User: Which surface of the toxin HicA, from Eubacteriales, does this antibody Fv cover?

Target: MSTFIKFLLRLCRGPISNDISFDDMSRFLKSIGCSMRKKSGGSHRHFKHPDYEKTITLMENTAIRRYQINDVRELLEHLDMCPEEEE

Starting design: VH: EVQLVESGGGLVQPGGSLRLSCAASGFDLYFHRMHWVRQAPGKGLEWVASILVIIGITYYADSVKGRFTISADTSKNTAYLQMNSLRAEDTAVYYCARPRRNPHIPGSRGFKYWGQGTLVTVSS VL: DIQMTQSPSSLSASVGDRVTITCRASQSIYDDLAWYQQKPGKAPKLLIYSADTLQSGVPSRFSGSRSGTDFTLTISSLQPEDFATYYCQQYYRRRTTFGQGTKVEIK

Folding the sequences together gives this model.
């Protein structure tokens, strides 16, 4: 199982943790079709997917917060990129 | 423009095998769930199988589980349905389909895109 | 699996009639329901998704609604091109299922 697939599955169904880096999340979001923008000189980075109206906002050089993981999970569910939960 | 084109249908004897292809264009199938749906002559639509291509996870209808295998080849942008141990009741037009995405509506997954279908006839 | 019970299995109607087709899900599917139109020898055509959202290019005489697990497709004024078979589909579960279909015939 590739590192990418393990990361995807963790985001889809895994427990929410504080050990996901900006760099790892940024690479993941780009790999699924998001583009990144930097609107100002601050640490904010905005990720957009063409099939999703909401913007994912992350902070460069900081650990990804719980609500940001939830935002990414919502994106993945919207794109139908997660397996069904086991019943 | 999104297009799906099935091929590989034909006449086959019971117990035989056949592989259907669904050539996709206008999108990268890697990022999508692909479906096979069949329709026996004069009957309704029956979902057969799906694959979430990016992770390779598959789902099957009970009627085909163990006999059919859905797969994808991203280098050819093509999905496949390998059909083994074919039975008369597998006779149908087989469609491939892809759900739509609407950026503004959460979880929108109606099958907007369909191929033209390919006929599989299982008869001795 | 979630069963979709579609009714009626067929109906006869005249041009201009109001036509109503219903689908009942065997459990909650929220709004994860689509309606399709199919003409002989053709692939199904998506009419409505998310229970009540009209697909682009579909005439406004088509509408969908939900009440709990009961879903309705309505054609407000039937046109000659609307004589076809209609299917509902739940896509709440990965093992998606279709209703058995409703054939709309000319009276």
């Amino acid at each position: 199982m590739s590192t990418f697939i393990k990361f995807l599955l963790r985001l889809c169904r895994g427990p929410i943790s504080n050990d996901i880096s900006f760099d790892d999340m940024s690479r993941f979001l780009k790999s699924i079709g998001c583009s990144m923008r930097k609107k100002s000189g601050g640490s904010h980075r905005h990720f957009k997917h063409p099939d999703y109206e909401k913007t994912i906002t992350l902070m460069e050089n900081t650990a990804i917060r719980r609500y940001q993981i939830n935002d990414v999970r919502e994106l993945l569910e919207h794109l139908d990129m997660c397996p069904e939960e086991e019943e | 423009e999104v297009q799906l084109v099935e091929s590989g249908g034909g006449l086959v004897q019971p117990g035989g095998s056949l592989r259907l292809s669904c050539a996709a264009s206008g999108f990268d199938l890697y990022f999508h769930r692909m479906h096979w749906v069949r329709q026996a002559p004069g009957k309704g639509l029956e979902w057969v199988a799906s694959i979430l291509v990016i992770i390779g996870i598959t789902y099957y209808a009970d009627s085909v589980k163990g006999r059919f295998t859905i797969s994808a080849d991203t280098s050819k942008n093509t999905a496949y349905l390998q059909m083994n141990s074919l039975r008369a009741e597998d006779t149908a037009v087989y469609y491939c389909a892809r759900p739509r995405r609407n950026p503004h509506i959460p979880g929108s997954r109606g099958f907007k895109y369909w191929g033209q279908g390919t006929l599989v006839t299982v008869s001795s | 699996d979630i069963q979709m019970t579609q009714s009626p299995s067929s109906l006869s109607a005249s041009v201009g009639d109001r036509v109503t087709i219903t689908c009942r899900a065997s459990q909650s599917i929220y709004d994860d329901l689509a309606w399709y139109q199919q003409k002989p020898g053709k692939a199904p055509k998506l009419l409505i998704y998310s229970a009540d959202t009209l697909q682009s290019g579909v005439p406004s005489r088509f509408s969908g609604s939900r009440s709990g697990t009961d879903f309705t497709l309505t054609i407000s004024s039937l046109q000659p091109e609307d004589f076809a078979t209609y299917y509902c589909q739940q896509y709440y579960r990965r093992r998606t299922t279709f209703g058995q279909g409703t054939k709309v015939e000319i009276k």

Expert: It covers a hydrophobic patch around Phe4, Ile32, Met81 and Pro83, plus acidic loops carrying Asp51, Glu53, Asp80 and Glu84. All structures and binding effects here are computed, reflecting a prediction model's assessment of the interface rather than measurements. Antibody residues are marked HC (heavy chain) or LC (light chain) and numbered sequentially along each; unmarked residues are HicA's.

User: What happens with HC Leu52 to His, HC Ile54 to Val and HC Pro103 to Val?

Expert: The original leucine contacts Met81 and Cys82, the isoleucine Phe4, and the proline Asp51 through Glu53. The modelled interaction gets much weaker. HC His52 adds backbone hydrogen bonds, but HC Val54 leaves Phe4, so poorer hydrophobic coverage may contribute.

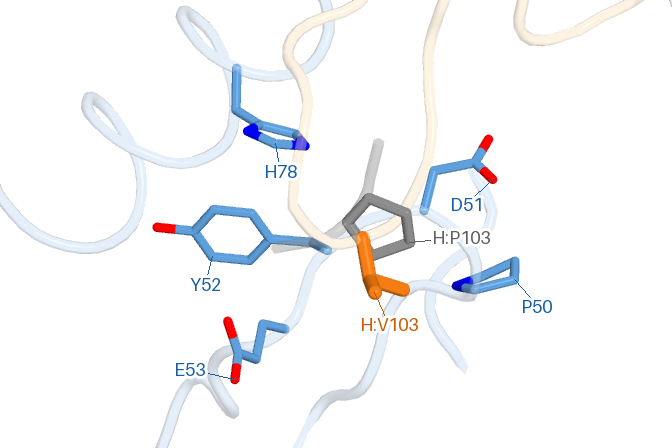
HC Pro103 to Val near Asp51 and Tyr52, with the old side chain gray, the new orange and target residues blue. Dashes in these pictures mark polar contacts in a single prediction; only those that persist from model to model count as bonds in the text.

User: And HC Tyr59 to Arg with LC Arg93 to Tyr?

Expert: The tyrosine hydrogen-bonds to Glu84's backbone, while the arginine forms salt bridges with Glu84 and Glu87. The predicted loss is large. The variant cannot be placed reliably, so contacts offer no explanation.

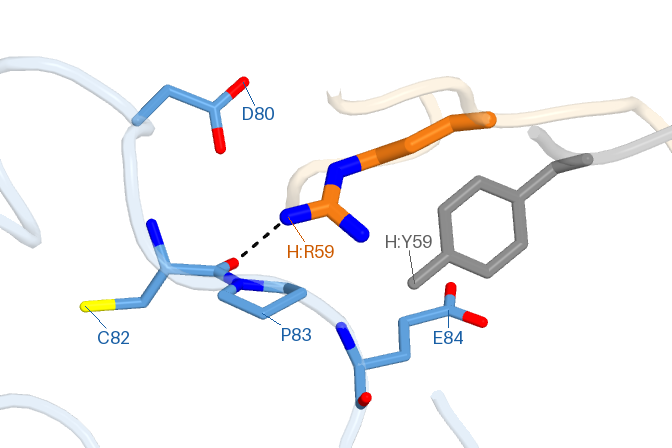
HC Tyr59 to Arg, near Pro83 and Glu84.

User: What about HC Ile54 to Tyr, HC Asn102 to Thr and HC His104 to Lys?

Expert: These start against Phe4, His78 and Glu53, respectively. The modelled interaction weakens sharply. The first two contacts survive, but the lysine drops histidine's hydrogen bond to Glu53, suggesting that opposite charge alone is no substitute.

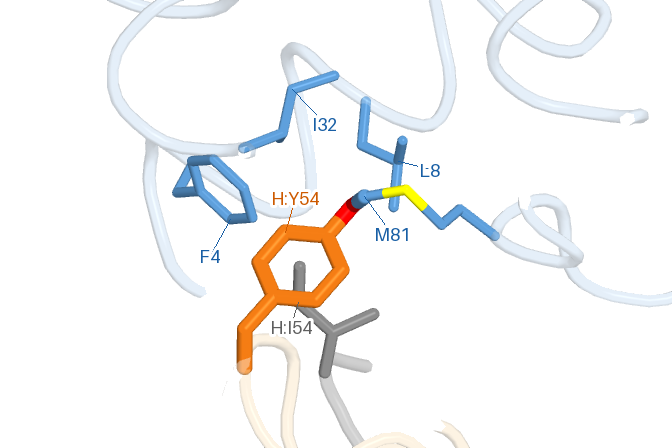
HC Ile54 to Tyr, beside Phe4 and Met81.

User: HC Arg33 to Asn, HC Pro103 to Gly and HC Gly107 to Asp?

Expert: The arginine pairs with Asp80, the proline rests on Asp51 and Tyr52, and the glycine grazes His78. A large predicted loss follows, with no dependable binding geometry. A floppier loop and extra negative charge near acidic residues are possible causes.

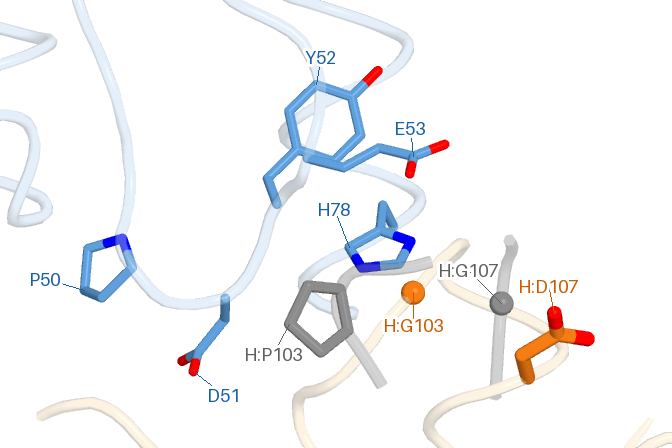
HC Pro103 to Gly and HC Gly107 to Asp, overlaid on the earlier pose near Tyr52 and His78.

User: How do HC Phe31 to Leu and HC Pro99 to Ile fare?

Expert: The phenylalanine lies against Ile32; the proline has no stable contact. The modelled interaction gets stronger, making this the best design so far. HC Leu31 keeps Ile32, HC Ile99 reaches Asp80, and HC Arg33 gains a hydrogen bond to Cys82's backbone. A closer fit around that loop may explain it.

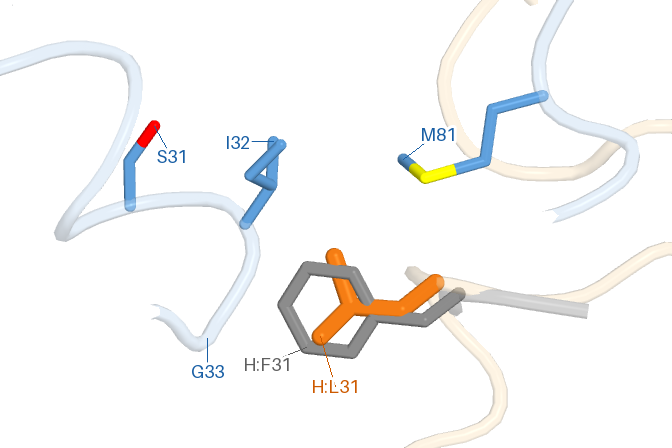
HC Phe31 to Leu, beside Ile32 and Met81.

User: From there, HC Tyr30 to Gly, HC Ile57 to Leu and LC Arg95 to Pro?

Expert: The isoleucine sits on Pro83, while the tyrosine skims Phe4 and the arginine Glu84. Predicted binding falls steeply. Salt bridges from LC Arg93 to Glu84 and LC Arg94 to Asp80 disappear, although LC Arg94 gains one with Glu84. Proline may distort that light-chain loop.

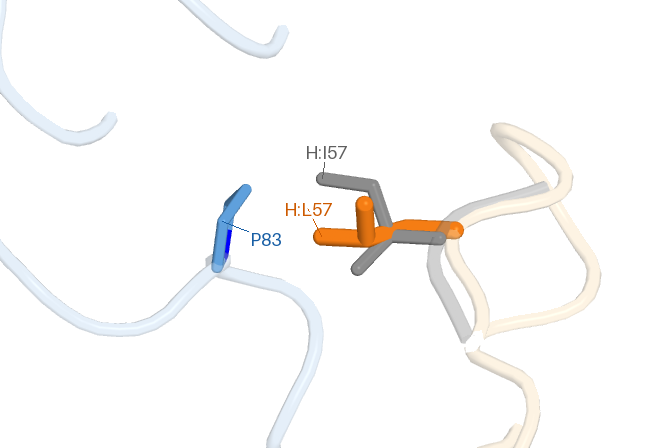
HC Ile57 to Leu, next to Pro83.

User: What of HC Arg109 to Met with LC Arg94 to Ser?

Expert: Both arginines form salt bridges with Asp80 and hydrogen bonds to the target's backbone. This variant shows a large predicted loss. Serine bonds to Glu84 and methionine finds no lasting partner, so depriving Asp80 of two positive neighbours is the likely cost.

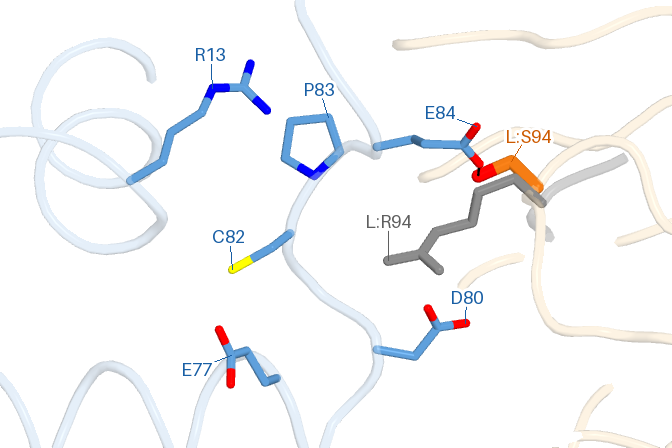
LC Arg94 to Ser, near Asp80 and Glu84.

User: And HC Arg33 to Thr with HC Ile57 to Phe?

Expert: The arginine engages Asp80 and Cys82's backbone; the isoleucine touches Pro83. The result is a predicted gain, and both mutations carry forward. Threonine hydrogen-bonds to Asp80, while the larger phenylalanine spans Ile5, Leu9 and Pro83. Broader hydrophobic contact plausibly outweighs the lost salt bridge.

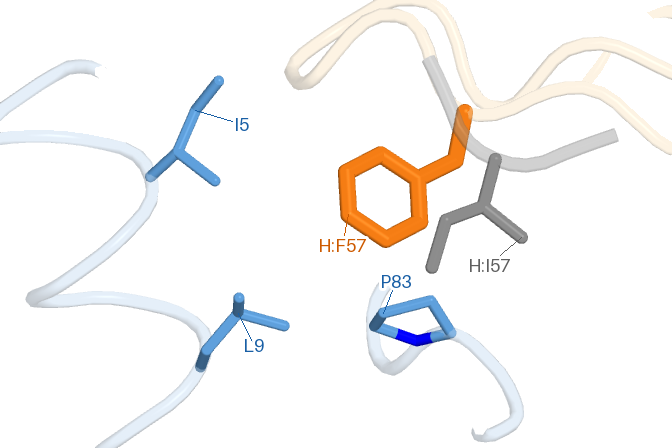
HC Ile57 to Phe, among Ile5, Leu9 and Pro83.

User: HC Leu52 to Pro and HC Pro106 to Phe?

Expert: The leucine now covers Met81 and Pro83, and the proline hardly reaches His78. The modelled interaction gets weaker. HC Phe106 meets Glu74, Glu77 and His78, but HC Pro52 gives up both hydrophobic partners, which may matter more.

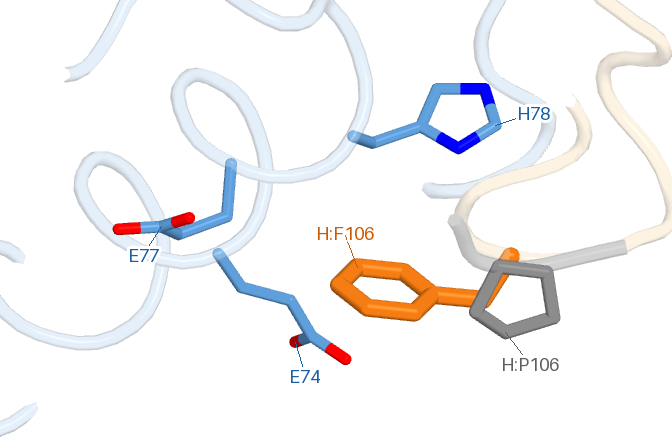
HC Pro106 to Phe, beside Glu74, Glu77 and His78.

User: What comes of HC Ile54 to Val with HC Pro103 to Glu?

Expert: The isoleucine nestles among Phe4, Ile32 and Met81; the proline rests on Asp51 and Tyr52. There is a large predicted loss. The shorter valine retains only Phe4, and glutamate keeps proline's contacts but brings negative charge beside Asp51 and Glu53. Either could be responsible.

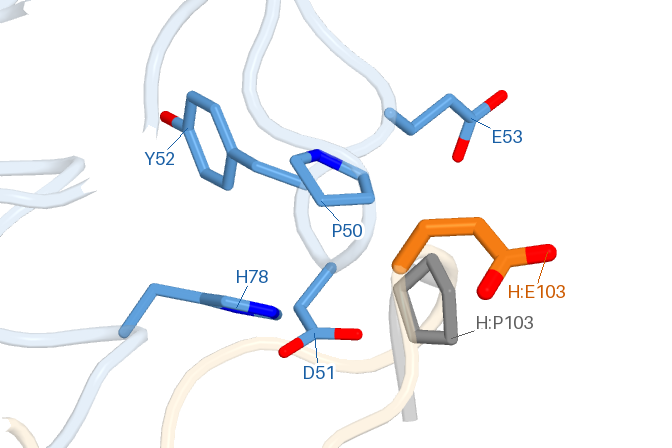
HC Pro103 to Glu, near Asp51, Tyr52 and Glu53.

User: How about HC Leu52 to Ile and LC Arg94 to His?

Expert: The leucine contacts Met81 and Pro83, and the arginine Asp80, Cys82 and Glu84. Predicted binding is essentially unchanged, so the variant is set aside. Isoleucine keeps the same partners, and histidine's hydrogen bonds to Asp80 and Glu84 may offset the missing salt bridge.

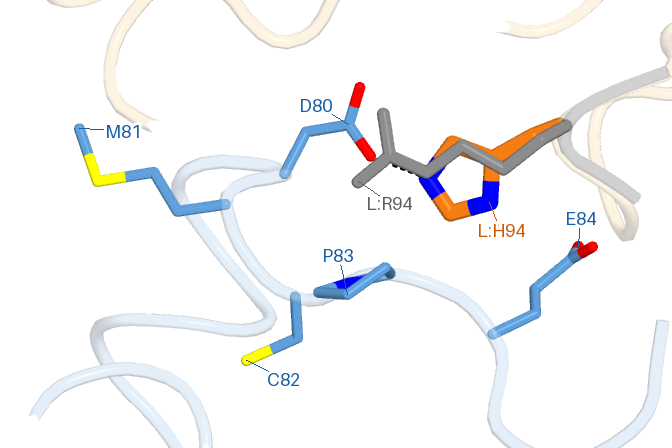
LC Arg94 to His, near Asp80 and Glu84.

User: LC Tyr92 to His with LC Arg93 to Lys?

Expert: Both only brush Glu84. The modelled interaction holds about level, and neither is kept. The replacements are equally peripheral, which probably explains it.

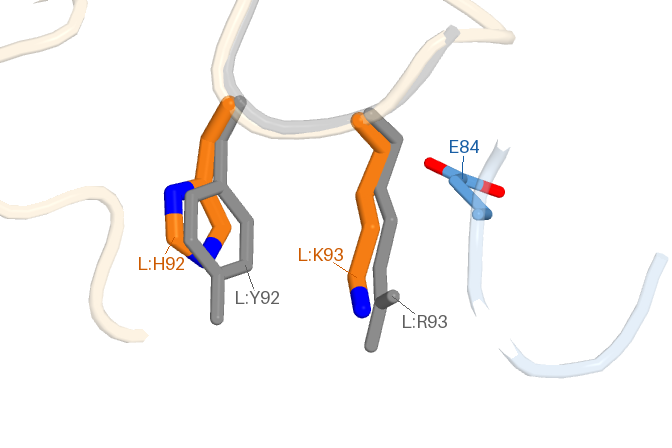
LC Tyr92 to His and LC Arg93 to Lys, beside Glu84.

User: What about HC Tyr30 to Arg, HC Leu52 to Ile and HC Arg100 to Leu?

Expert: The tyrosine skims Phe4 and Ser31, the leucine covers Met81 and Pro83, and the arginine has no consistent partner. The modelled interaction strengthens, and this becomes the best design so far. HC Arg30 hydrogen-bonds to Ser31's backbone, HC Ile52 keeps both contacts, and HC Leu100 stays unengaged. The new bond may help, though its effect is not isolated.

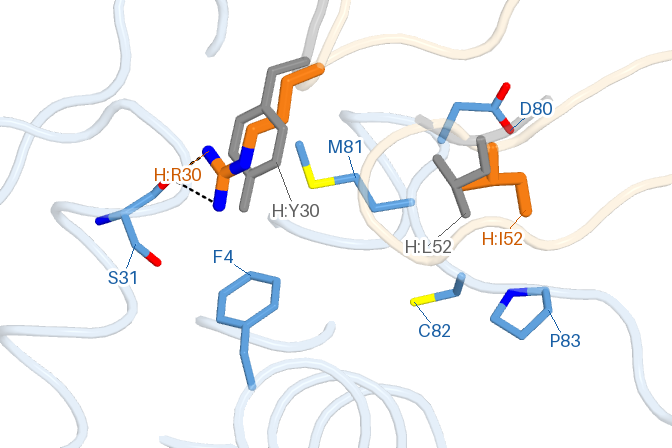
HC Leu52 to Ile and HC Tyr30 to Arg, with Ser31, Met81 and Pro83.

User: And HC Ile55 to Tyr with HC Phe57 to Arg?

Expert: Both touch Pro83, with the isoleucine also on Ile5 and Leu8, and the phenylalanine on Leu9. This brings a predicted loss. Tyrosine trades Leu8 for Leu9 and arginine retains only Pro83, suggesting that polar groups suit this greasy patch poorly.

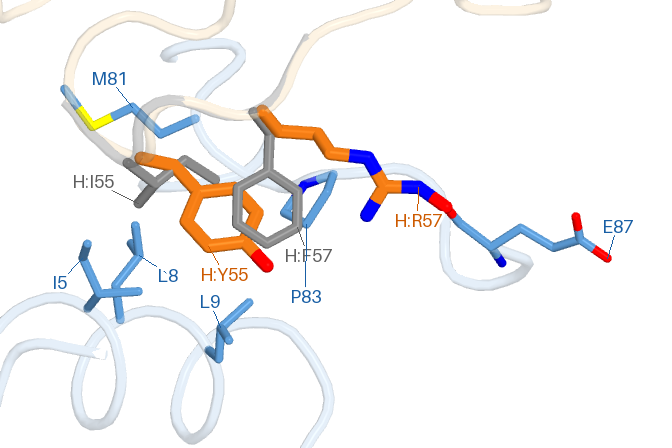
HC Ile55 to Tyr and HC Phe57 to Arg, near Leu8, Leu9 and Pro83.

User: HC Ile52 to Asp and HC Pro103 to Gly?

Expert: The isoleucine lies on Met81 and Pro83, the proline on Asp51 and Tyr52. The modelled interaction is far weaker, and no trustworthy arrangement emerges. Burying a charge and loosening a loop could each hurt.

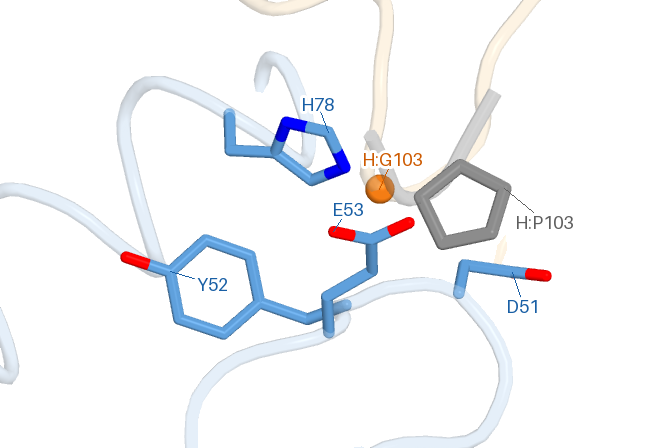
HC Pro103 to Gly, near Asp51 and Tyr52.

User: What follows from HC Tyr59 to Phe, HC Gly107 to Tyr and LC Arg94 to Ile?

Expert: The tyrosine bonds to Glu84's backbone, the glycine grazes His78, and the arginine holds Asp80, Cys82 and Glu84. The predicted loss is large. HC Tyr107 gains a hydrogen bond to Glu77, but HC Phe59 lacks the bonding hydroxyl and LC Ile94 releases Asp80 and Cys82, probably a poor trade.

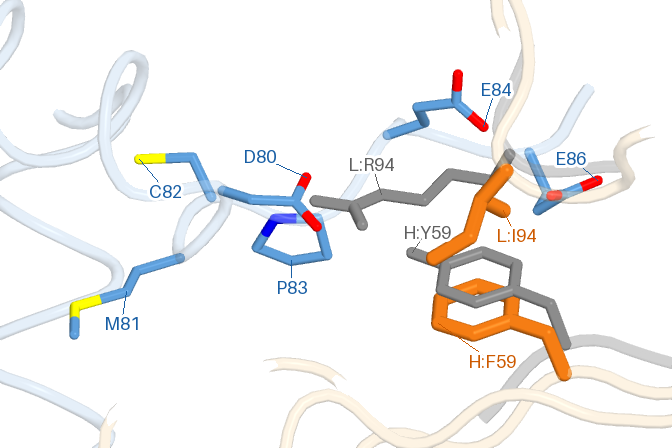
LC Arg94 to Ile and HC Tyr59 to Phe, near Asp80 and Glu84.

User: And HC Ile105 to Met with LC Arg93 to Lys?

Expert: They scarcely reach His78 and Glu84, respectively. Predicted binding stays about the same, and neither is adopted. Both replacements remain at the fringe, presumably contributing little.

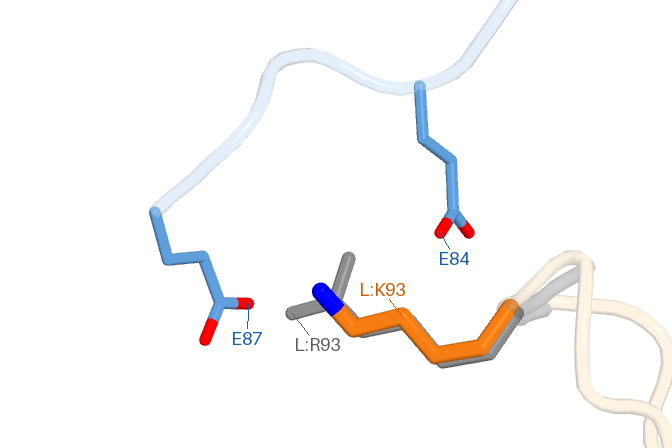
LC Arg93 to Lys, near Glu84 and Glu87.

User: Which design is best overall, and what does this target want?

Expert: The best combines HC Arg30, HC Leu31, HC Thr33, HC Ile52, HC Phe57, HC Ile99 and HC Leu100, for a large predicted gain over the start.

Final design: VH: EVQLVESGGGLVQPGGSLRLSCAASGFDLRLHTMHWVRQAPGKGLEWVASIIVIIGFTYYADSVKGRFTISADTSKNTAYLQMNSLRAEDTAVYYCARILRNPHIPGSRGFKYWGQGTLVTVSS VL: DIQMTQSPSSLSASVGDRVTITCRASQSIYDDLAWYQQKPGKAPKLLIYSADTLQSGVPSRFSGSRSGTDFTLTISSLQPEDFATYYCQQYYRRRTTFGQGTKVEIK

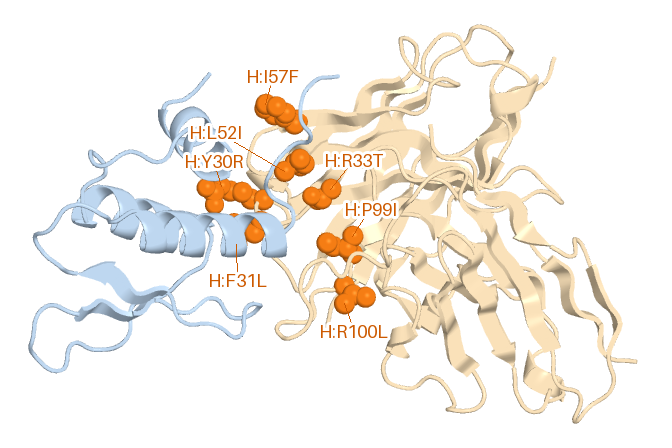
The final complex, with HicA pale blue, the antibody pale orange and mutated side chains as orange spheres.

The predictions favor nonpolar side chains over the hydrophobic patch: HC Leu31, HC Ile52 and HC Ile54 around Met81, with HC Ile55 and HC Phe57 between Pro83 and the N-terminal helix. On the acidic loops they favor salt bridges and hydrogen bonds: HC Arg109, HC Thr33 and LC Arg94 at Asp80, HC Arg101 at Asp51, and HC His104 at Glu53. HC Pro103 supplies a rigid contact with Tyr52, while HC Tyr59 and HC Arg30 bond to the target's backbone.

Because mutations come in groups, individual preferences remain inferences. The predictions lean against shrinking HC Ile54, replacing HC Pro103, putting charges on the hydrophobic patch, or removing Asp80's partners without a polar contact in their place.